User: A strand glutamate, followed directly by two more, marks this site on a TonB-dependent receptor from Campylobacterales, possibly a single domain of it. The binder is an antibody Fv.

Target: MKSKPKTNICVIYYNKFDDSFVKSVPIENCTLNDIENVLLNVYPDEKHIQLDENGNEYLSGAYDITPEINKILFEKFGIKIDIENFSCQLEEEYE

Starting design: VH: QVQLVQSGAEVKKPGSSVKVSCKASGGSLFHLIFSWVRQAPGQGLEYLGEVFLRFGKPNYNKKFKGRVTITADKSTSTAYMELSSLRSEDTAVYYCARSRKKGPKSLSELAYWGQGTMVTVSS VL: DVVMTQSPLSLPVTLGQPASISCRSSQSLLDSYGDNKLNWFQQRPGQSPRRLIYKASTRASGVPDRFSGSGSGTDFTLKISRVEAEDVGVYYCMQNLEFPLTFGQGTKLEIK

Here is the predicted structure of the unmutated complex.
């Protein structure tokens, strides 16, 4: 199979005390290129988008949503992420 | 709930092989890494290697080169560790652990551990 | 491989008293972003290891605040402010900067 299953870039919320899964919220109108640009502001010397064996792009891993990343996501997408009450990750997920 | 459940204890003869399974459930699975660690009786912890579930790409501690094979089945979220040419010094509890891949160069964090699988190698 | 060296290897402690475990690596564990790739695990008798501390000083979820980690570069310390009976077990440091991941020898904490 040459095509990638559809994915979203998501904010994943985990409970800060026991690390249990709480919820996954997709970022509307967010592309892999958009997230690469966000991540390059904080991690400029890394390759955040990789290719799989079929040549499809994917996000290289999960990223902690730090206060700086939270600010950039708010500025670019208008989203508010409650990093104070939750452990939040920026991840790619299947639809 | 993040969980890892391993297959049951095994008794093996020298020269044979063992294959231990580890099934993950709960949490996000897209960036899941399975790691394998062993502990001989009364001894410390020794890292065998890991596999990225999504692509099935293993990375092995060269100390076990040629004897260990680590695979993953993403349809069942299960990893397997096979150790061949067993010797008595391979008697140990074999643990799986899981972490999320945290970027292109990040290494496993061993955040959650399975219950362990005792493998006994005796003649 | 990065060599991890713990001391002491055996640590008898009186209940309610502090405990301190040292870990030294054969090379710096600082990554390019300033994070120390050093982890502490607890293994209670008959149980699987449990992550206590990652990035040298960040407590994992569910870990009591009497556990703390400190240090940078090559020298690291795990402290227990007041030892409780359930703290009996073996403590391991582990580095995750360079593959393969490597552990210290372990420190056995006992109640005297």

How do they meet?

Model: That glutamate, target E91, forms a salt bridge with VH R100 and a hydrogen bond with VH S28. All three VH loops touch the target, as does VL. Structures and binding effects alike are computed here, with nothing measured. Numbering is sequential along each chain, and binder residues carry VH or VL.

User: What does the first trial, R to D at VH position 54, do?

Model: It is predicted to impair binding. This CDR-H2 arginine hydrogen-bonds to target Y94 but lies near the like charge of target K4. Aspartate might seem a better neighbor for lysine, yet it yields no reliable pose to explain the result. Arginine stays.

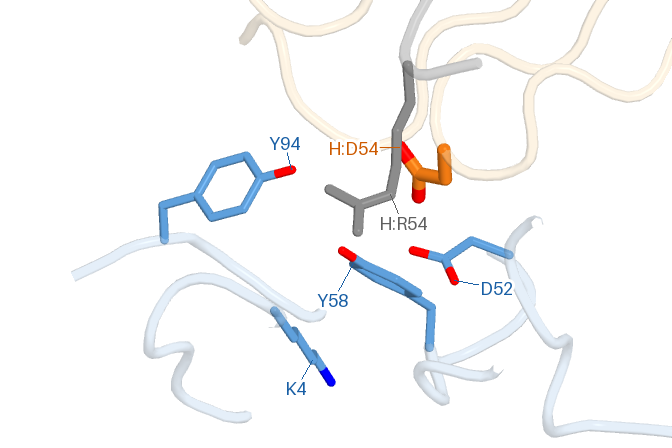
R to D at VH position 54, with the old side chain gray, the new one orange and target K4, D52, Y58 and Y94 blue. In every panel, a dashed line is a polar contact in that particular model; the description keeps to bonds found in a majority of the models.

User: And Y to F at VL position 33?

Model: Predicted affinity falls, so tyrosine remains. From CDR-L1 it rests against target Y43 and E46 and hydrogen-bonds to the latter. Phenylalanine lacks the hydroxyl, a plausible cause, though its placement is uncertain.

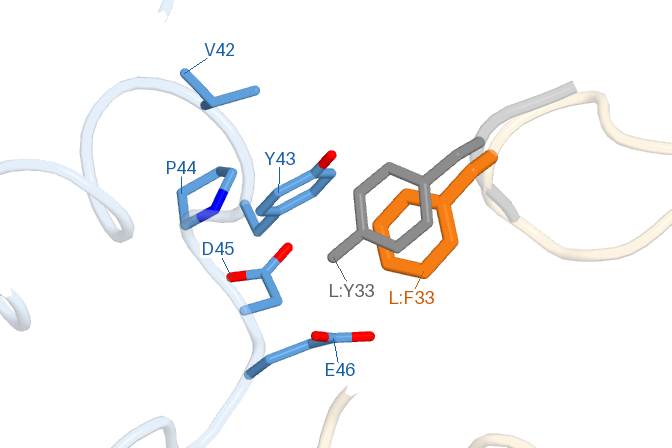
Y to F at VL position 33, with target Y43 and E46.

User: What about R to K at VH position 100?

Model: The modelled interface improves, and lysine enters the parent sequence. In CDR-H3, arginine lies against target Y14 and A62 while pairing with E91. Lysine keeps the salt bridge and adds hydrogen bonds to target Y14 and Q89, suggesting that its compact charged tip fits this polar spot better.

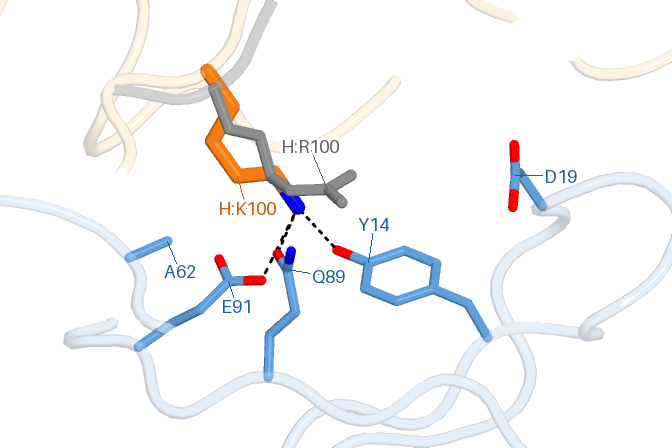
R to K at VH position 100, with target Y14, Q89 and E91.

User: How does F to K at VH position 30 fare?

Model: It is computed to be strongly unfavorable and is dropped. The CDR-H1 ring nestles among target T7, Y58, E92 and Y94. Lysine cannot be placed with confidence, but its charge is probably a poor substitute for that broad surface, even near a glutamate.

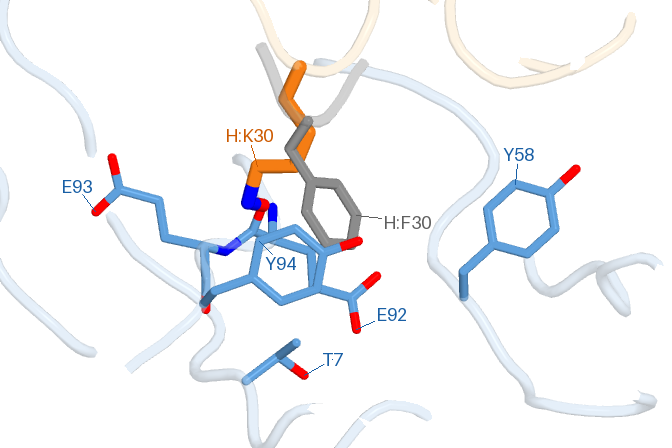
F to K at VH position 30, with target T7, Y58, E92 and Y94.

User: And P to Q at VH position 104?

Model: Predicted affinity is essentially unchanged, and proline is retained. It touches target E46, K47 and Y63, whereas glutamine makes a backbone hydrogen bond to target E46. VH K100 also loses its bond to target Q89, so gains and losses may cancel.

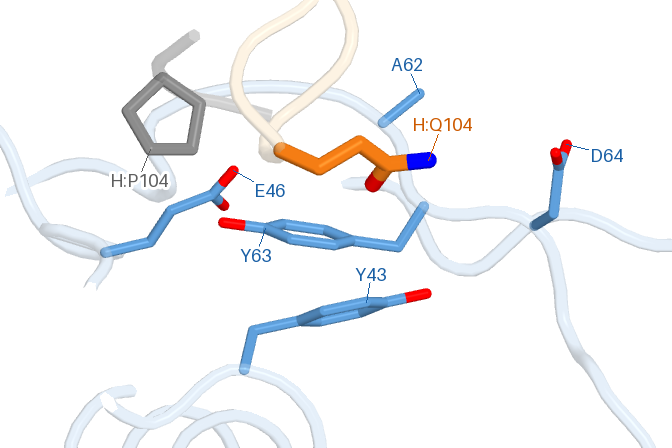
P to Q at VH position 104, with the old binder overlaid on the new pose beside target E46 and Y63.

User: What happens with G to W at VH position 103?

Model: This replacement is predicted to destabilize the complex severely, so glycine stays. Its backbone hydrogen-bonds to that of target A62. The tryptophan variant has no dependable pose; so close an approach may leave no room for its rings.

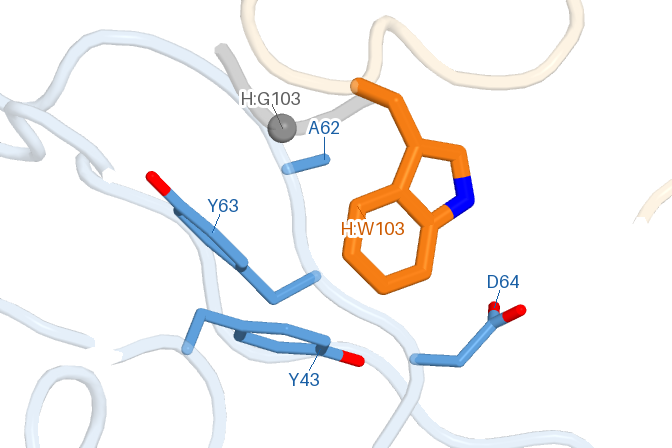
G to W at VH position 103, with target A62 and Y63.

User: What of K to A at VH position 102 with S to M at VL position 61?

Model: Together they are computed to be unfavorable, and neither is kept. The lysine only grazes target A62, D64 and Q89, while the CDR-L2 serine hydrogen-bonds to the backbone of target D18. The new arrangement is uncertain, and either replacement could be responsible.

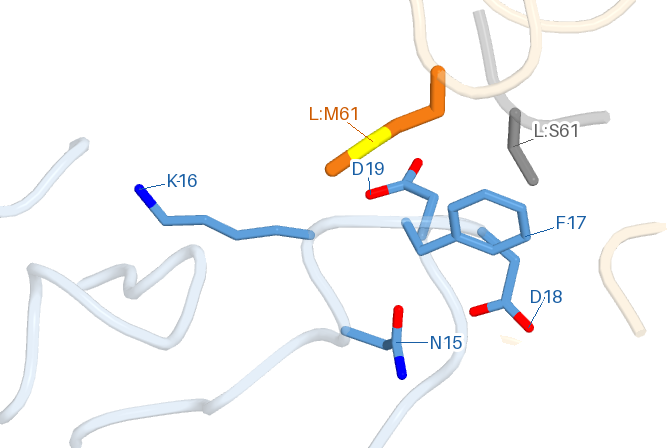
S to M at VL position 61, with target F17, D18 and D19.

User: And H to Y at VH position 31?

Model: Predicted affinity rises sharply, and tyrosine joins the parent sequence. Histidine contacts target G61 and E92. Tyrosine spreads across target L59 through A62, E91 and E92, hydrogen-bonding to the backbones of L59 and E92. VH K101 also gains a bond to the target S60 backbone. The larger ring and its hydroxyl appear to bridge these two stretches.

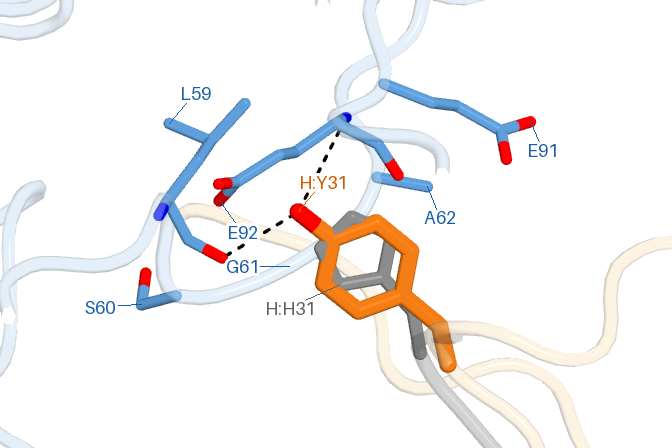
H to Y at VH position 31, with target L59 through A62, E91 and E92.

User: How about S to H at VH position 28 with K to R at VH position 100?

Model: The modelled interface deteriorates markedly, and both are discarded. Serine merely brushes target E91, while histidine reaches target F21 and hydrogen-bonds to E93. Arginine keeps the salt bridge but loses the bond to target Q89. That fits the earlier preference for lysine, although histidine may share the blame.

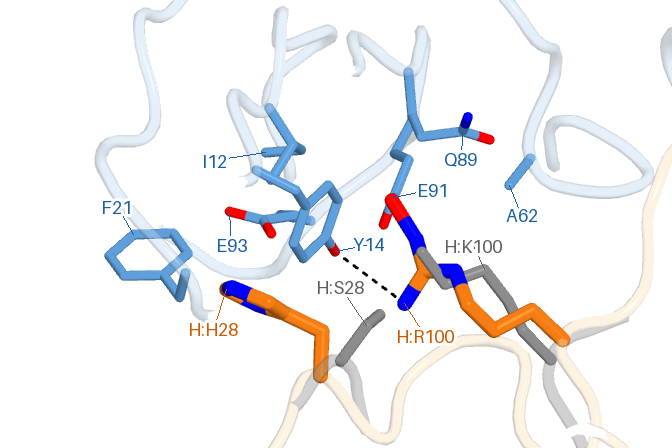
S to H at VH position 28 and K to R at VH position 100, with target F21, Q89, E91 and E93.

User: And Y to T at VH position 31 with K to L at VH position 105?

Model: The pair is predicted to impair binding greatly and is set aside. Threonine touches only target G61, and VH K101 and VH G103 lose their bonds to target S60 and A62, respectively. Either residue at VH position 105 just skims target E46, so the missing ring is the likelier cause.

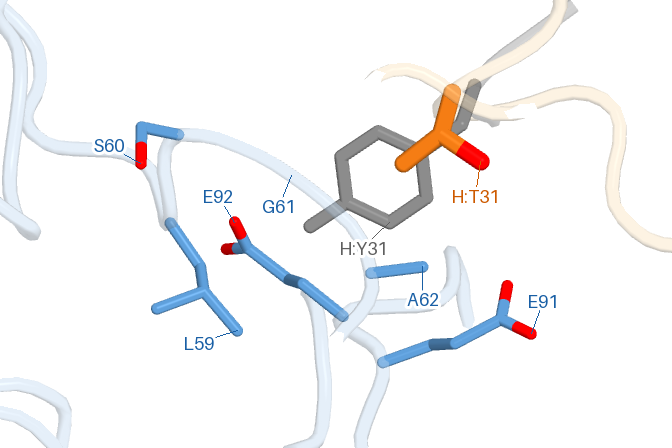
Y to T at VH position 31, with target L59, G61 and E92.

User: What does K to T at VH position 101 do?

Model: Predicted affinity falls steeply, leaving lysine in place. Threonine preserves the backbone pairing with target A62 and touches G61, but gives up the hydrogen bond to the target S60 backbone. It may be too short to reach, and new packing elsewhere apparently cannot compensate.

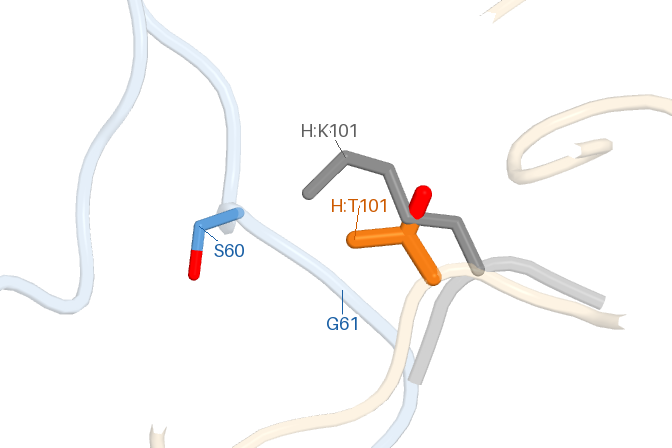
K to T at VH position 101, with target S60 and G61.

User: What about K to R at VH position 100 with E to Q at VL position 98?

Model: This trial is computed to be highly unfavorable, so the parent sequence stands. Arginine touches target Q89 without lysine's hydrogen bond to it. Neither CDR-L3 residue contacts the target steadily, which points toward arginine without excluding an indirect effect from VL.

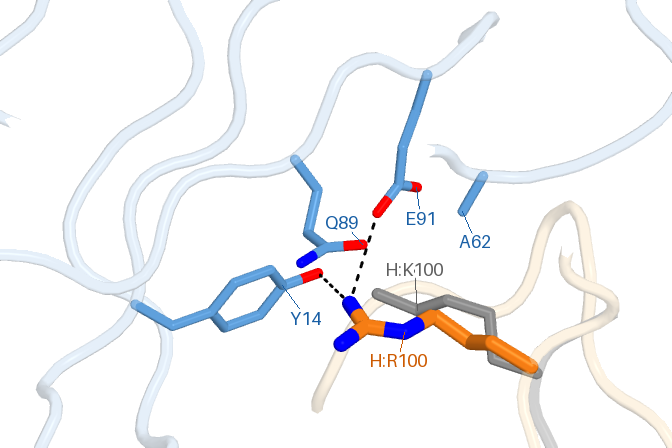
K to R at VH position 100, with target Y14, Q89 and E91.

User: And G to N at VH position 103?

Model: The modelled interface deteriorates badly, and glycine is kept. Asparagine leans on target Y63, but the backbone bond to target A62 disappears, as does the bond from VH K101 to target S60. Taken with tryptophan, this suggests that a side chain here disturbs the loop's fit.

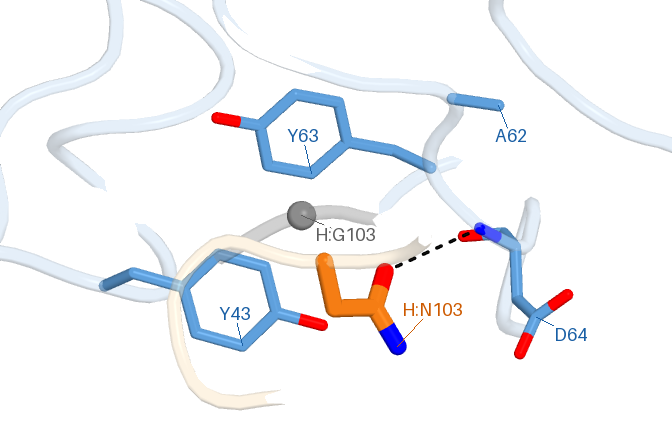
G to N at VH position 103, with target A62 and Y63.

User: How does Y to L at VH position 31 compare?

Model: It is predicted to destabilize the complex substantially, so tyrosine stays. Leucine still meets target G61, A62 and E91, but lacks the hydrogen bonds to target L59 and E92. As with histidine and threonine, the shortfall seems to be reach combined with a well-placed polar tip.

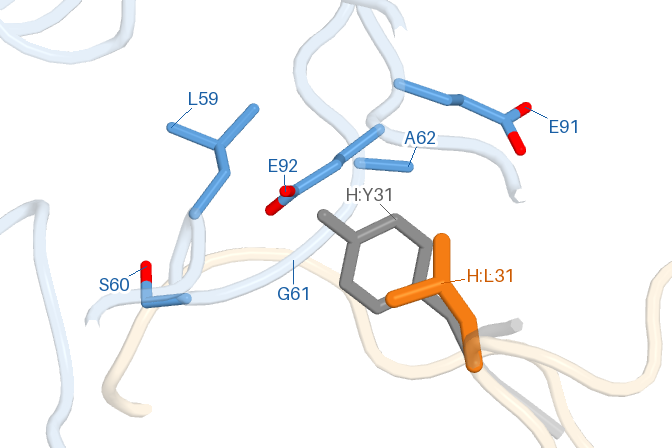
Y to L at VH position 31, with target L59, G61, A62, E91 and E92.

User: What of S to R at VH position 28 with F to Y at VH position 30?

Model: They are predicted to improve binding, and both are carried forward. Where serine scarcely reaches target E91, arginine forms salt bridges with E91 and E93 and lies along target I12, Y14 and F21. Tyrosine keeps the ring's packing against target E92 through Y94, loses T7 and adds a hydrogen bond to E92. Both plausibly suit this acidic strand, but their contributions cannot be separated.

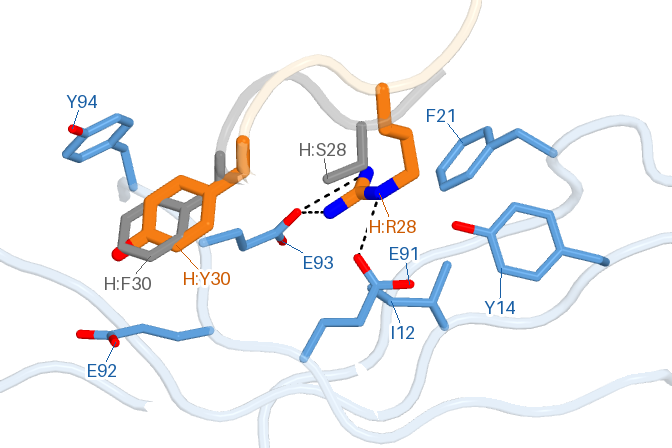
S to R at VH position 28 and F to Y at VH position 30, with target I12, Y14, F21 and E91 through Y94.

User: And R to I at VH position 28 with Y to T at VH position 31?

Model: Predicted affinity falls a long way, and neither is adopted. No trustworthy pose emerges. Isoleucine cannot make arginine's salt bridges, and threonine probably cannot span target L59 and E92 as tyrosine does, so both may contribute.

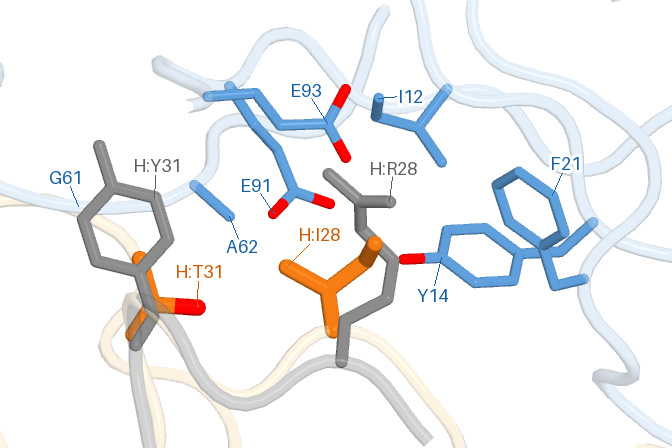
R to I at VH position 28 and Y to T at VH position 31, with target F21, G61, E91 and E93.

User: Which design is best overall, and what does this target want?

Model: The best combines VH R28, Y30, Y31 and K100. Its predicted affinity is far above the start's, and its interface is confidently modelled.

Final design: VH: QVQLVQSGAEVKKPGSSVKVSCKASGGRLYYLIFSWVRQAPGQGLEYLGEVFLRFGKPNYNKKFKGRVTITADKSTSTAYMELSSLRSEDTAVYYCARSKKKGPKSLSELAYWGQGTMVTVSS VL: DVVMTQSPLSLPVTLGQPASISCRSSQSLLDSYGDNKLNWFQQRPGQSPRRLIYKASTRASGVPDRFSGSGSGTDFTLKISRVEAEDVGVYYCMQNLEFPLTFGQGTKLEIK

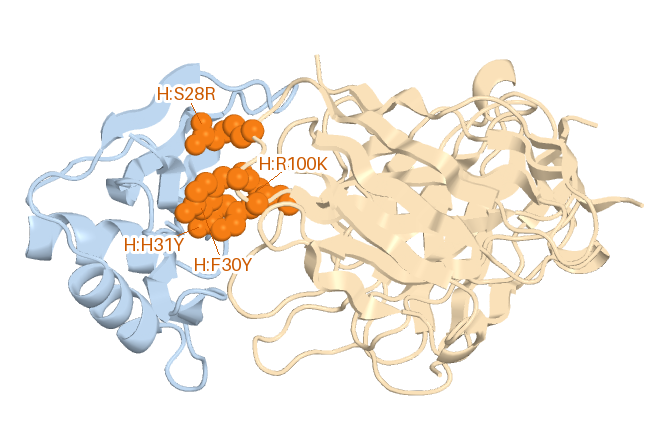
The whole final complex, with the target pale blue, the binder pale orange and side chains that differ from the start as orange spheres.

The predictions favor positive charge around target E91 and E93: lysine over arginine at VH position 100, and arginine at VH position 28, supported only in combination with VH Y30. They favor an aromatic ring at VH position 30 and especially tyrosine at VH position 31, which reaches the target backbone at L59 and E92.

Along target S60 through A62, they prefer the long VH K101 and the tiny VH G103, and beside target E46, the hydroxyl of VL Y33. VH position 104 tolerates glutamine. They argue against aspartate at VH position 54, lysine at VH position 30, smaller residues at VH position 31 and added bulk at VH position 103.